Scientist: The target is a DUF2185 domain-containing protein: MQFSHISAEQGQWIASACSSADPSTVVAQVPVGYERYVRILHPALDENDQLVSWGTVAKSRNHIITAADLFETVAGLDAQGDPVEEDAWVDTDLPLDQLPEDQWQSLIDTLTVDETEDQKYVVGLWAGYAFIEGGERIQIEQEPDPTLSDEENREAYETALAHAQKPAFGPEVLNSAPLELGGGYRNYHLFEADAQFLAEPLWAQTADGAQRQRPALAFSADHRWMLSTEPYDDCTILGGPASLIEAVLKNPNLETIEVGQFTRIGHSNE

The starting nanobody, numbered sequentially, is: DVQLVESGGGLVQPGGSLRLSCAASESIRRIRILAWYRQGPGEQRELVAVISSQKNIEYADSVKGRFTISRDNAKNMVYLLMSNLRPEDTAVYYCNRYEGKPWGQGTQVTVSS

Structure prediction before any mutation:
């Protein structure tokens, strides 16, 4: 067994620690008190759907990336996505809302390299994904099989529809109270997981395929490190021991920038 | 300045379907979150659905399972497919950036009983 549902109580230390923080600060997402913090920047896509780093975009505009920058600033855009510079990078999509699979795996390998094989982790699945509850919002199209009778085709359609609309989880998840952050602004289902699941999540197999979203929250069971990816954000934030953060900063597969626990992301110093 | 123009509203019977369109004057690739809102007679404008640049989607509880938002970055279009419509879905529907201004004129949807 690679992961199992656990009570939201196991994450209340995050809700308690982050509840009074200024929403734009690092510690609104990752509790205060770690030795060091890092932003792990999500790559963007160029017009050919190829990954592009923040550094590549910044270099094209002679911009020096700061710890508080949003990608829009790096690209010469305002917070609404409008160009504010003549050299604005307007032909690229915004960053992915999670790390690509290979970058996520490289991050997790760095976080877990010195831990025992039986170490456990807590992972949070954002409750906003449609596949969790399934139901009537899920629709399918299925062409009749000409080798089958009309009744056989109807039964096949009804079976396929019922499968597609099946919730990904049973009542132990669906009827549980989620972990609520930001006064209920963001809700998460928590699971205990091993390192293999953390590196290569597979939450469910649904009609739309394998659901492999990177955990929006993850931490070691002893709280030694913790990471958070706010839905729709351009980065993953990690807090942990100084040596662990240094290893992440030096990971050549990741684009990172060190931040302070009170850094206000999206706000300039002048 | 990206302008967003709604269309596709009309009169429809309960249980019917309607597809709303939102055309952008410039690229929507740079817009992190696009949204549909609606405002019924005498009501406050309410969020109906959002879609991120990476196509993550959230819906208001009142429309889950009946409405589908999508975005086509190549065509600079946002869509709202509404099915199983009810009289309470009667409203002016607006497309905007999440928490953006200004508002367009919207498109009227009327579900007659």
């Amino acid at each position: 067994m690679q992961f199992s549902h656990i009570s939201a109580e196991q994450g209340q230390w995050i809700a308690s620690a982050c509840s009074s923080a200024d929403p734009s600060t690092v510690v609104a997402q990752v509790p205060v008190g770690y030795e060091r913090y890092v932003r792990i920047l999500h790559p963007a896509l160029d017009e050919n759907d190829q990954l592009v780093s923040w550094g590549t975009v910044a270099k094209s505009r002679n911009h020096i990336i700061t710890a508080a920058d949003l990608f829009e600033t790096v690209a010469g855009l305002d917070a609404q996505g409008d160009p504010v510079e003549e050299d604005a990078w307007v032909d690229t999509d915004l960053p992915l809302d999670q790390l690509p699979e290979d970058q996520w795996q490289s991050l997790i390998d760095t976080l877990t390299v010195d831990e025992t094989e039986d170490q456990k982790y807590v992972v949070g699945l954002w409750a906003g994904y449609a596949f969790i509850e399934g139901g009537e919002r899920i629709q399918i199209e299925q062409e009749p099989d000409p080798t089958l009778s009309d009744e056989e085709n109807r039964e096949a359609y009804e079976t396929a529809l019922a499968h597609a609309q099946k919730p990904a989880f049973g009542p132990e998840v669906l009827n549980s109270a989620p972990l609520e952050l930001g006064g209920g602004y963001r809700n998460y289902h928590l699971f205990e997981a091993d390192a293999q699941f953390l590196a290569e999540p597979l939450w469910a197999q649904t009609a739309d395929g394998a659901q492999r979203q990177r955990p929006a929250l993850a931490f070691s069971a002893d709280h030694r490190w913790m990471l958070s990816t706010e839905p729709y954000d351009d980065c993953t934030i990690l807090g942990g021991p100084a040596s662990l953060i240094e290893a992440v900063l030096k990971n050549p597969n990741l684009e990172t920038i060190e931040v302070g626990q009170f850094t206000r992301i999206g706000h300039s110093n002048e | 300045d990206v302008q967003l123009v709604e269309s596709g509203g009309g009169l429809v019977q309960p249980g019917g379907s309607l597809r709303l369109s939102c055309a952008a004057s410039e690229s929507i690739r740079r817009i992190r979150i696009l949204a549909w809102y609606r405002q019924g007679p005498g009501e406050q404008r309410e969020l109906v659905a959002v879609i991120s640049s990476q196509k993550n989607i959230e819906y208001a509880d009142s429309v889950k399972g009946r409405f589908t938002i999508s975005r086509d970055n190549a065509k600079n279009m946002v869509y709202l497919l509404m099915s199983n419509l009810r009289p309470e879905d009667t409203a002016v529907y607006y497309c905007n950036r999440y928490e953006g201004k200004p508002w367009g004129q919207g498109t009227q949807v009327t579900v007659s009983s």

Colleague: All structures and binding outcomes here are computed rather than measured.

Scientist: The first variant changes the binder's Q to E at position 54 and N to L at position 56. What happens?

Colleague: It is predicted to bind better and becomes the best design so far. The starting design has no reliable placement, but now L56 in CDR2 nestles against target D97, W126, P231 and Y232, while E54 finds no lasting partner. Leucine plausibly suits that largely nonpolar patch, though neither substitution is tested alone.

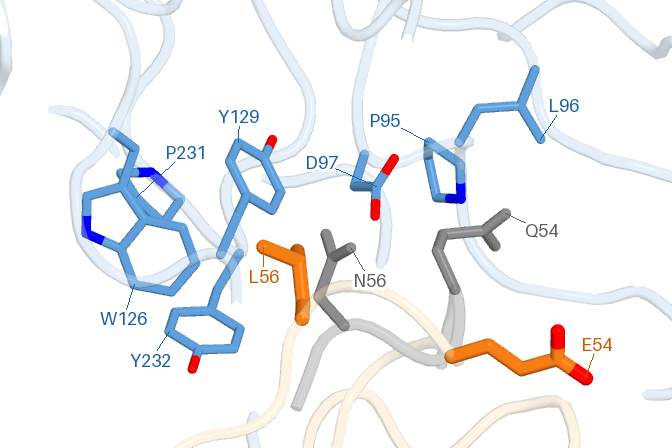
N to L at 56 and Q to E at 54 near target D97, W126, P231 and Y232, with old side chains gray, new ones orange and target residues blue. These views use one predicted model apiece and draw its polar contacts as dashes; a bond that most other predictions lack is treated as absent in the text.

Scientist: And V to I at position 50?

Colleague: That is predicted to boost binding, so it stays. Valine only grazes target Y232, whereas isoleucine rests against it, probably because the extra carbon closes a gap.

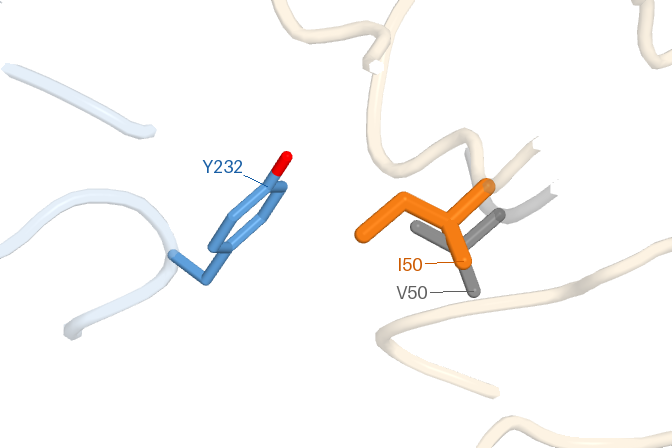
V to I at 50 beside target Y232.

Scientist: What about R to K at position 32, in CDR1?

Colleague: Predicted binding is essentially unchanged, and R32 remains. Lysine preserves the salt bridge to target E72, the contact with L94 and the hydrogen bond to Y232's backbone. It loses the bridge to D234, which therefore seems dispensable.

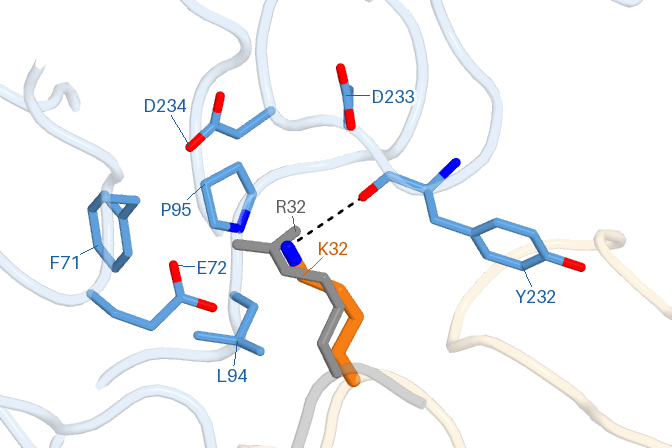
R to K at 32 near target E72, L94, Y232 and D234.

Scientist: Suppose CDR2 takes S to T at position 53, I to P at 57, E to D at 58 and Y to L at 59.

Colleague: The variant is predicted to bind far worse and is dropped. It has no dependable pose, whereas previously S53 hydrogen-bonds to target D97, and E58 lies against W126 and hydrogen-bonds to Y232. Aspartate may fall short, or proline may distort the backbone, but the effects can't be separated.

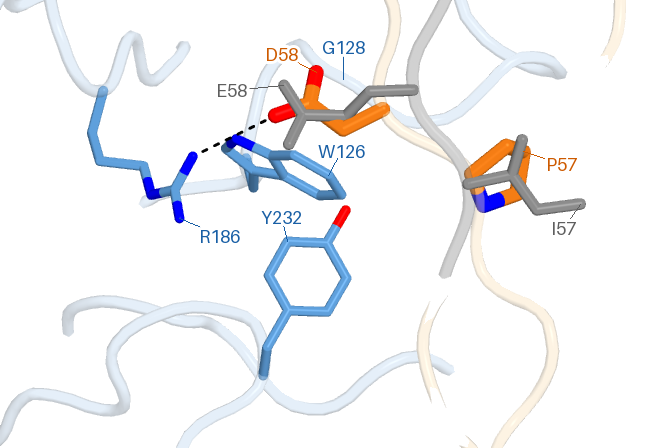
E to D at 58 and I to P at 57 near target W126, G128, R186 and Y232.

Scientist: How does E to G at position 99 fare?

Colleague: It is predicted to diminish binding, so it isn't kept. This CDR3 glutamate has no stable contact, and glycine merely brushes target Q80. Elsewhere, binder K55 gains a salt bridge to target D208, but binder K64 approaches the similarly charged target R137, and the framework loses contact with target I138 and Q139. Any effect seems indirect.

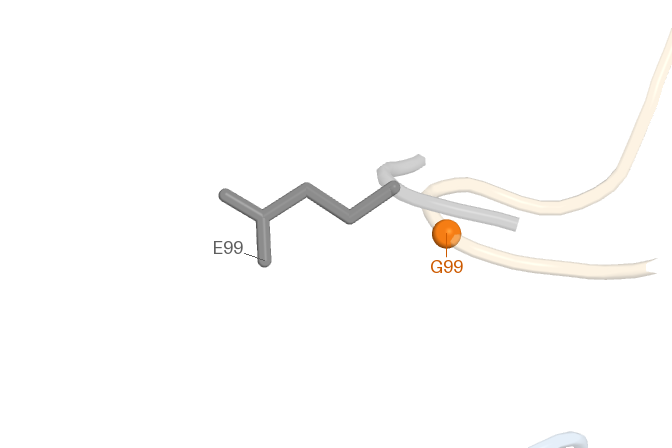
E to G at 99, with no target residue close enough to draw.

Scientist: What of E to D at position 54 with I to Q at 57?

Colleague: The pair is predicted to stabilize the complex, and both carry forward. Unlike the glutamate, D54 meets target L96 and D97 and hydrogen-bonds to D97's backbone, perhaps offsetting their like charges. Q57 stays peripheral. Binder L56 also gains target Y129, although some contacts go, including binder S53's hydrogen bond to target D97.

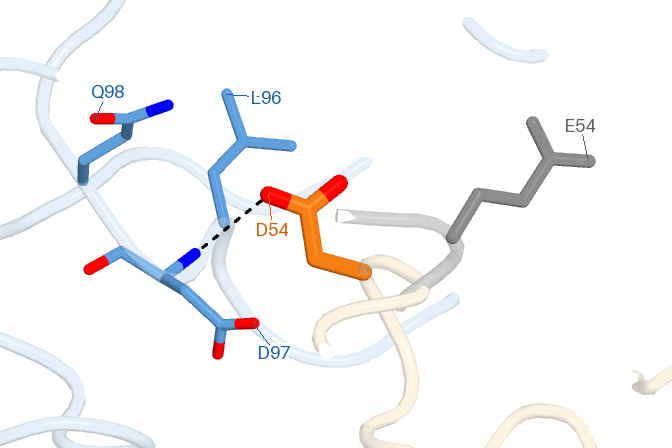
E to D at 54 near target L96, D97 and Q98, with the old binder laid onto the new pose.

Scientist: And Y to R at position 98?

Colleague: Predicted binding holds about level, so tyrosine stays. Both side chains skim target Q80, and arginine also skims Y185, suggesting a position at the interface's edge.

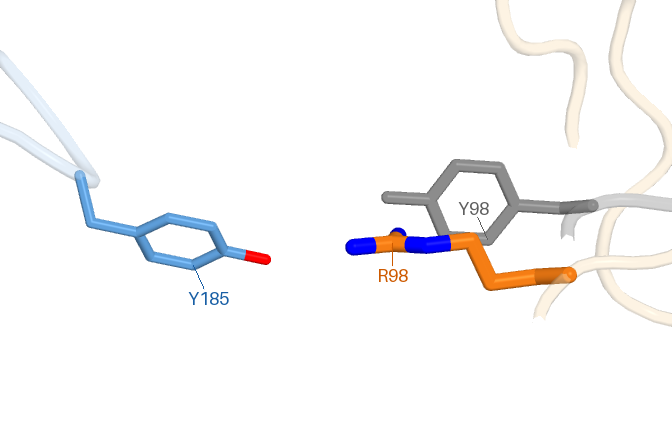
Y to R at 98 near target Y185.

Scientist: Next, R to K at position 29 and L to F at 56?

Colleague: Together they are predicted to destabilize the complex greatly, and are discarded. No convincing pose remains. In the best design so far, R29 touches target T92 and forms a salt bridge with D93, while L56 fills the patch around target W126. Lysine may reach less well, or phenylalanine may be too bulky.

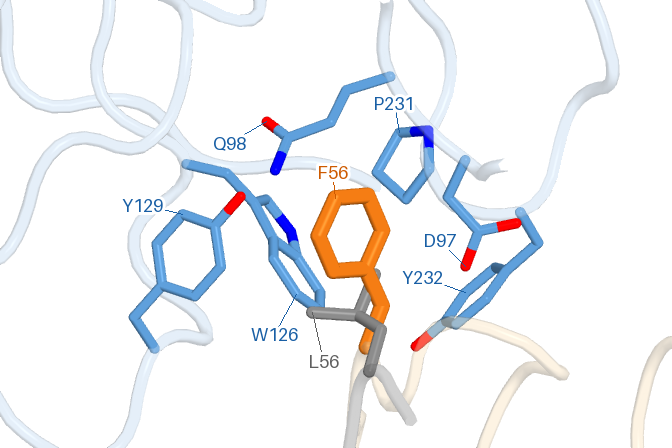
L to F at 56 near target D97, W126, Y129, P231 and Y232.

Scientist: What follows from R to L at position 30, S to H at 52, D to N at 54 and R to Y at 97?

Colleague: Binding is predicted to diminish sharply, so none is retained. The placement becomes uncertain. Beforehand, binder R30 and R97 both form salt bridges with target D82, and S52 and D54 hydrogen-bond to target D97. Removing positive charge beside an acidic loop is a plausible cause, but no single substitution can be blamed.

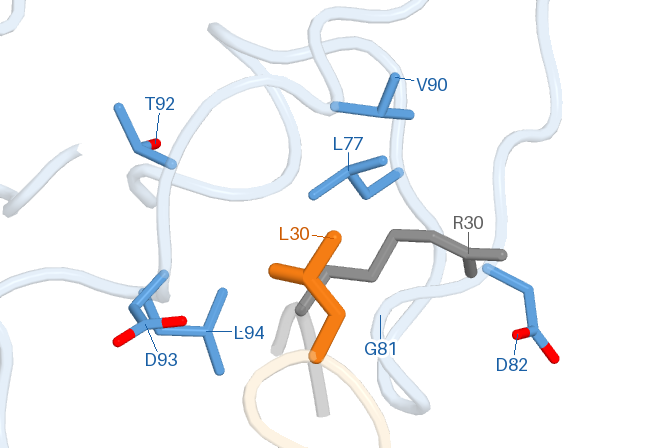
R to L at 30 near target L77, G81, D82 and V90.

Scientist: How about S to G at position 53?

Colleague: This variant is predicted to bind worse, and serine remains. Serine leans on target L94, while glycine makes no persistent contact and may also loosen the loop.

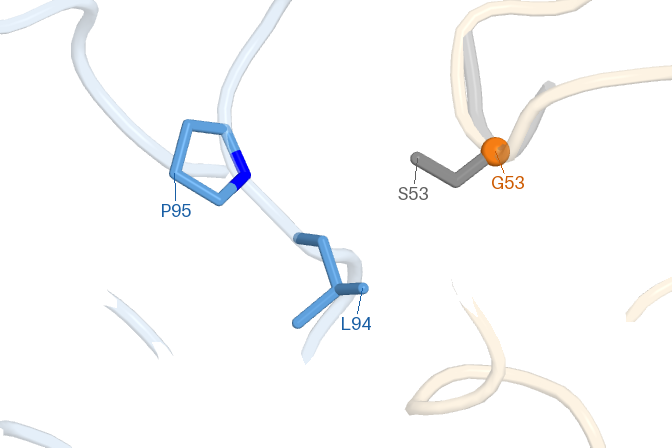
S to G at 53 near target L94 and P95.

Scientist: Now take S to T at position 27, R to K at 32, I to L at 33 and E to G at 99.

Colleague: That combination is predicted to boost binding and becomes the best design so far. T27 and G99 have no regular partners, K32 keeps target E72 and L94, and L33 sits against target Y232 as isoleucine does. Binder R30 gains a hydrogen bond to target V90's backbone and binder L81 reaches target Y157, while binder I50 loses Y232. These contacts don't clearly explain the gain. Tried alone earlier, K32 is neutral and G99 unfavorable, so context may matter.

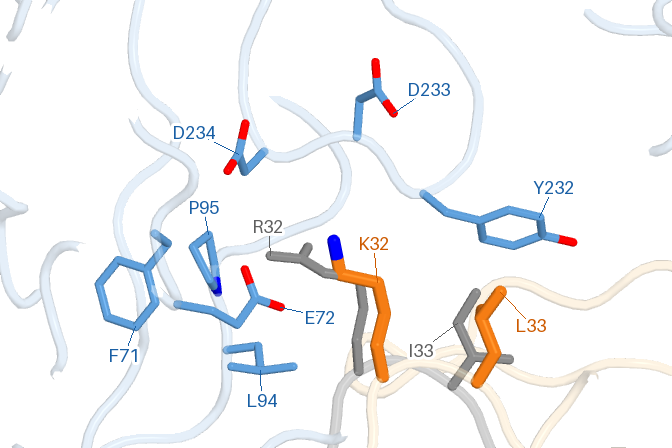
R to K at 32 and I to L at 33 near target E72, L94 and Y232.

Scientist: And L to Y at position 33?

Colleague: Tyrosine is predicted to diminish binding severely, so leucine stays. Leucine's contact with target Y232 gives way to an unreliable pose, perhaps because a rigid ring cannot fit there.

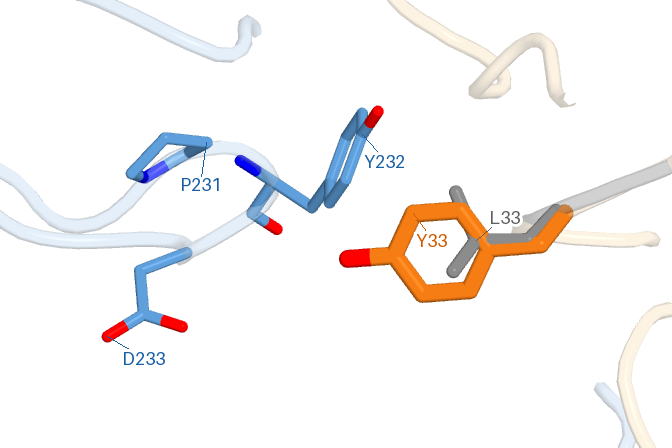
L to Y at 33 near target P231, Y232 and D233, with the variant laid onto the earlier design's pose.

Scientist: What about L to D at position 56 with R to N at 97?

Colleague: It is predicted to bind much worse and is set aside. D56 gives up leucine's nonpolar contacts and puts negative charge near target D97. Binder N97 loses arginine's salt bridge to target D82 and hydrogen bond to Q80's backbone. New bridges from binder K32 and K101 apparently don't compensate.

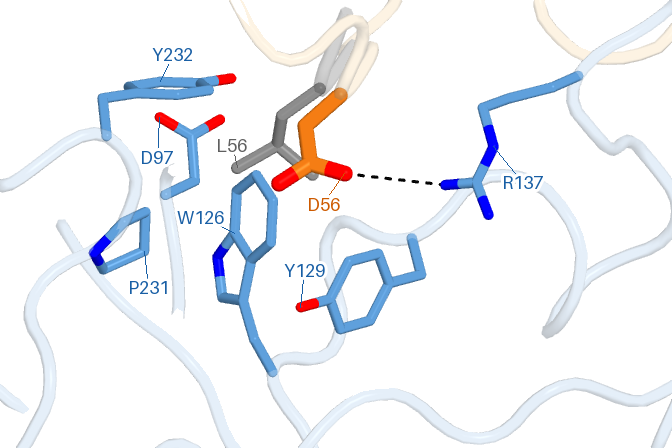
L to D at 56 near target D97, W126, Y129 and Y232.

Scientist: And K to Y at position 55 with Q to W at 57?

Colleague: They are predicted to destabilize the complex substantially, and neither is kept. Both original residues make only glancing contacts. Y55 grazes target R137, and W57 lies against target A130, E136 and R137. The added contact leaves the loss unexplained.

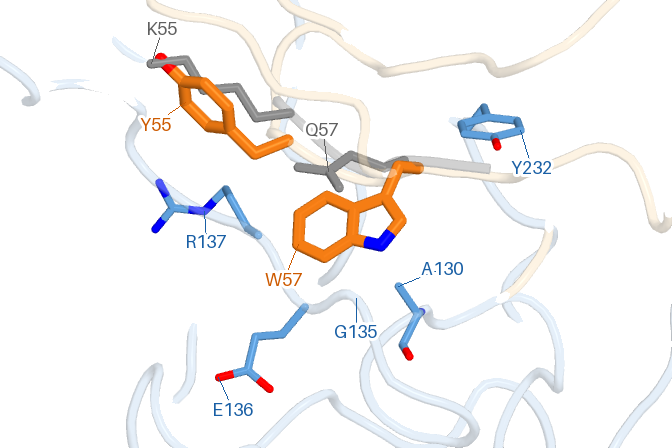
Q to W at 57 and K to Y at 55 near target A130, E136 and R137.

Scientist: What do L to R at position 33 and R to W at 97 do?

Colleague: The variant is predicted to bind worse and isn't adopted. Flexible R33 keeps target Y232 and adds hydrogen bonds to S268 and N269 and a salt bridge to E270. W97, however, loses arginine's bonds to target Q80 and D82, which may outweigh those gains.

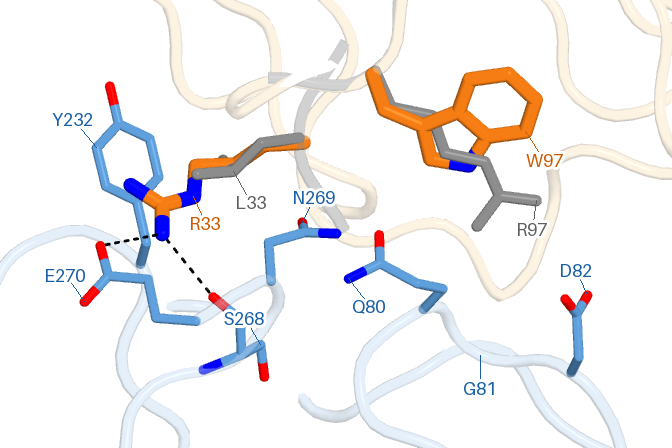
L to R at 33 and R to W at 97 near target Q80, D82, Y232 and E270.

Scientist: And S to Y at position 53?

Colleague: It is predicted to destabilize the complex strongly, so serine stays. Serine now only brushes target L94 and P95. Tyrosine presses against both and hydrogen-bonds to the backbone from L94 to L96, while binder R30 loses target L77. The ring may displace the binder, though the contacts alone don't settle this.

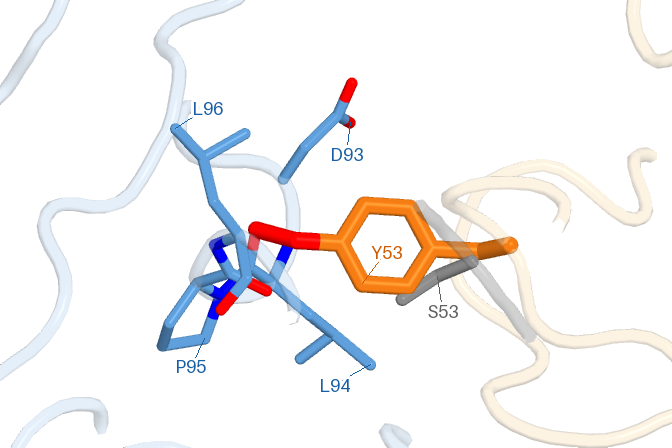
S to Y at 53 near target L94, P95 and L96.

Scientist: Which design is best overall?

Colleague: The one carrying T27, K32, L33, I50, D54, L56, Q57 and G99 is predicted to bind far better than the start, with a confidently modelled interface: DVQLVESGGGLVQPGGSLRLSCAASETIRRIKLLAWYRQGPGEQRELVAIISSDKLQEYADSVKGRFTISRDNAKNMVYLLMSNLRPEDTAVYYCNRYGGKPWGQGTQVTVSS

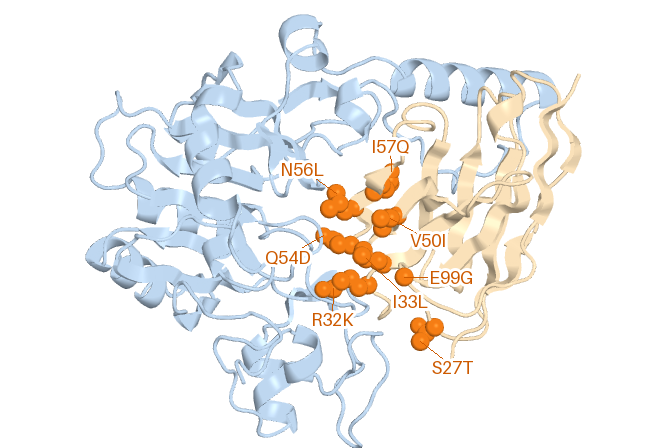
The final complex, with the target pale blue, the binder pale orange and side chains differing from the start as orange spheres.

Scientist: So what does this target want from a binder?

Colleague: The predictions favor positive charges facing its acidic residues: binder R29 at target D93, K32 or R32 at E72, and R97 at D82, with R30 against L77 and V90. They favor medium aliphatic side chains around target Y232, particularly L56, which also meets W126, and L33. Short polar S52 and D54 hydrogen-bond to target D97, while E58 reaches target R186 and Y232. In the framework, R19 and Y79 meet target I140, and L81 meets Y157.

They disfavor tyrosine at binder position 33, and either glycine or tyrosine at 53. With less certainty, since these substitutions come in groups, they also argue against replacing R29, R30 or R97, aspartate or phenylalanine at 56, and large aromatics at 55 and 57. Extra contacts alone don't ensure better predicted binding.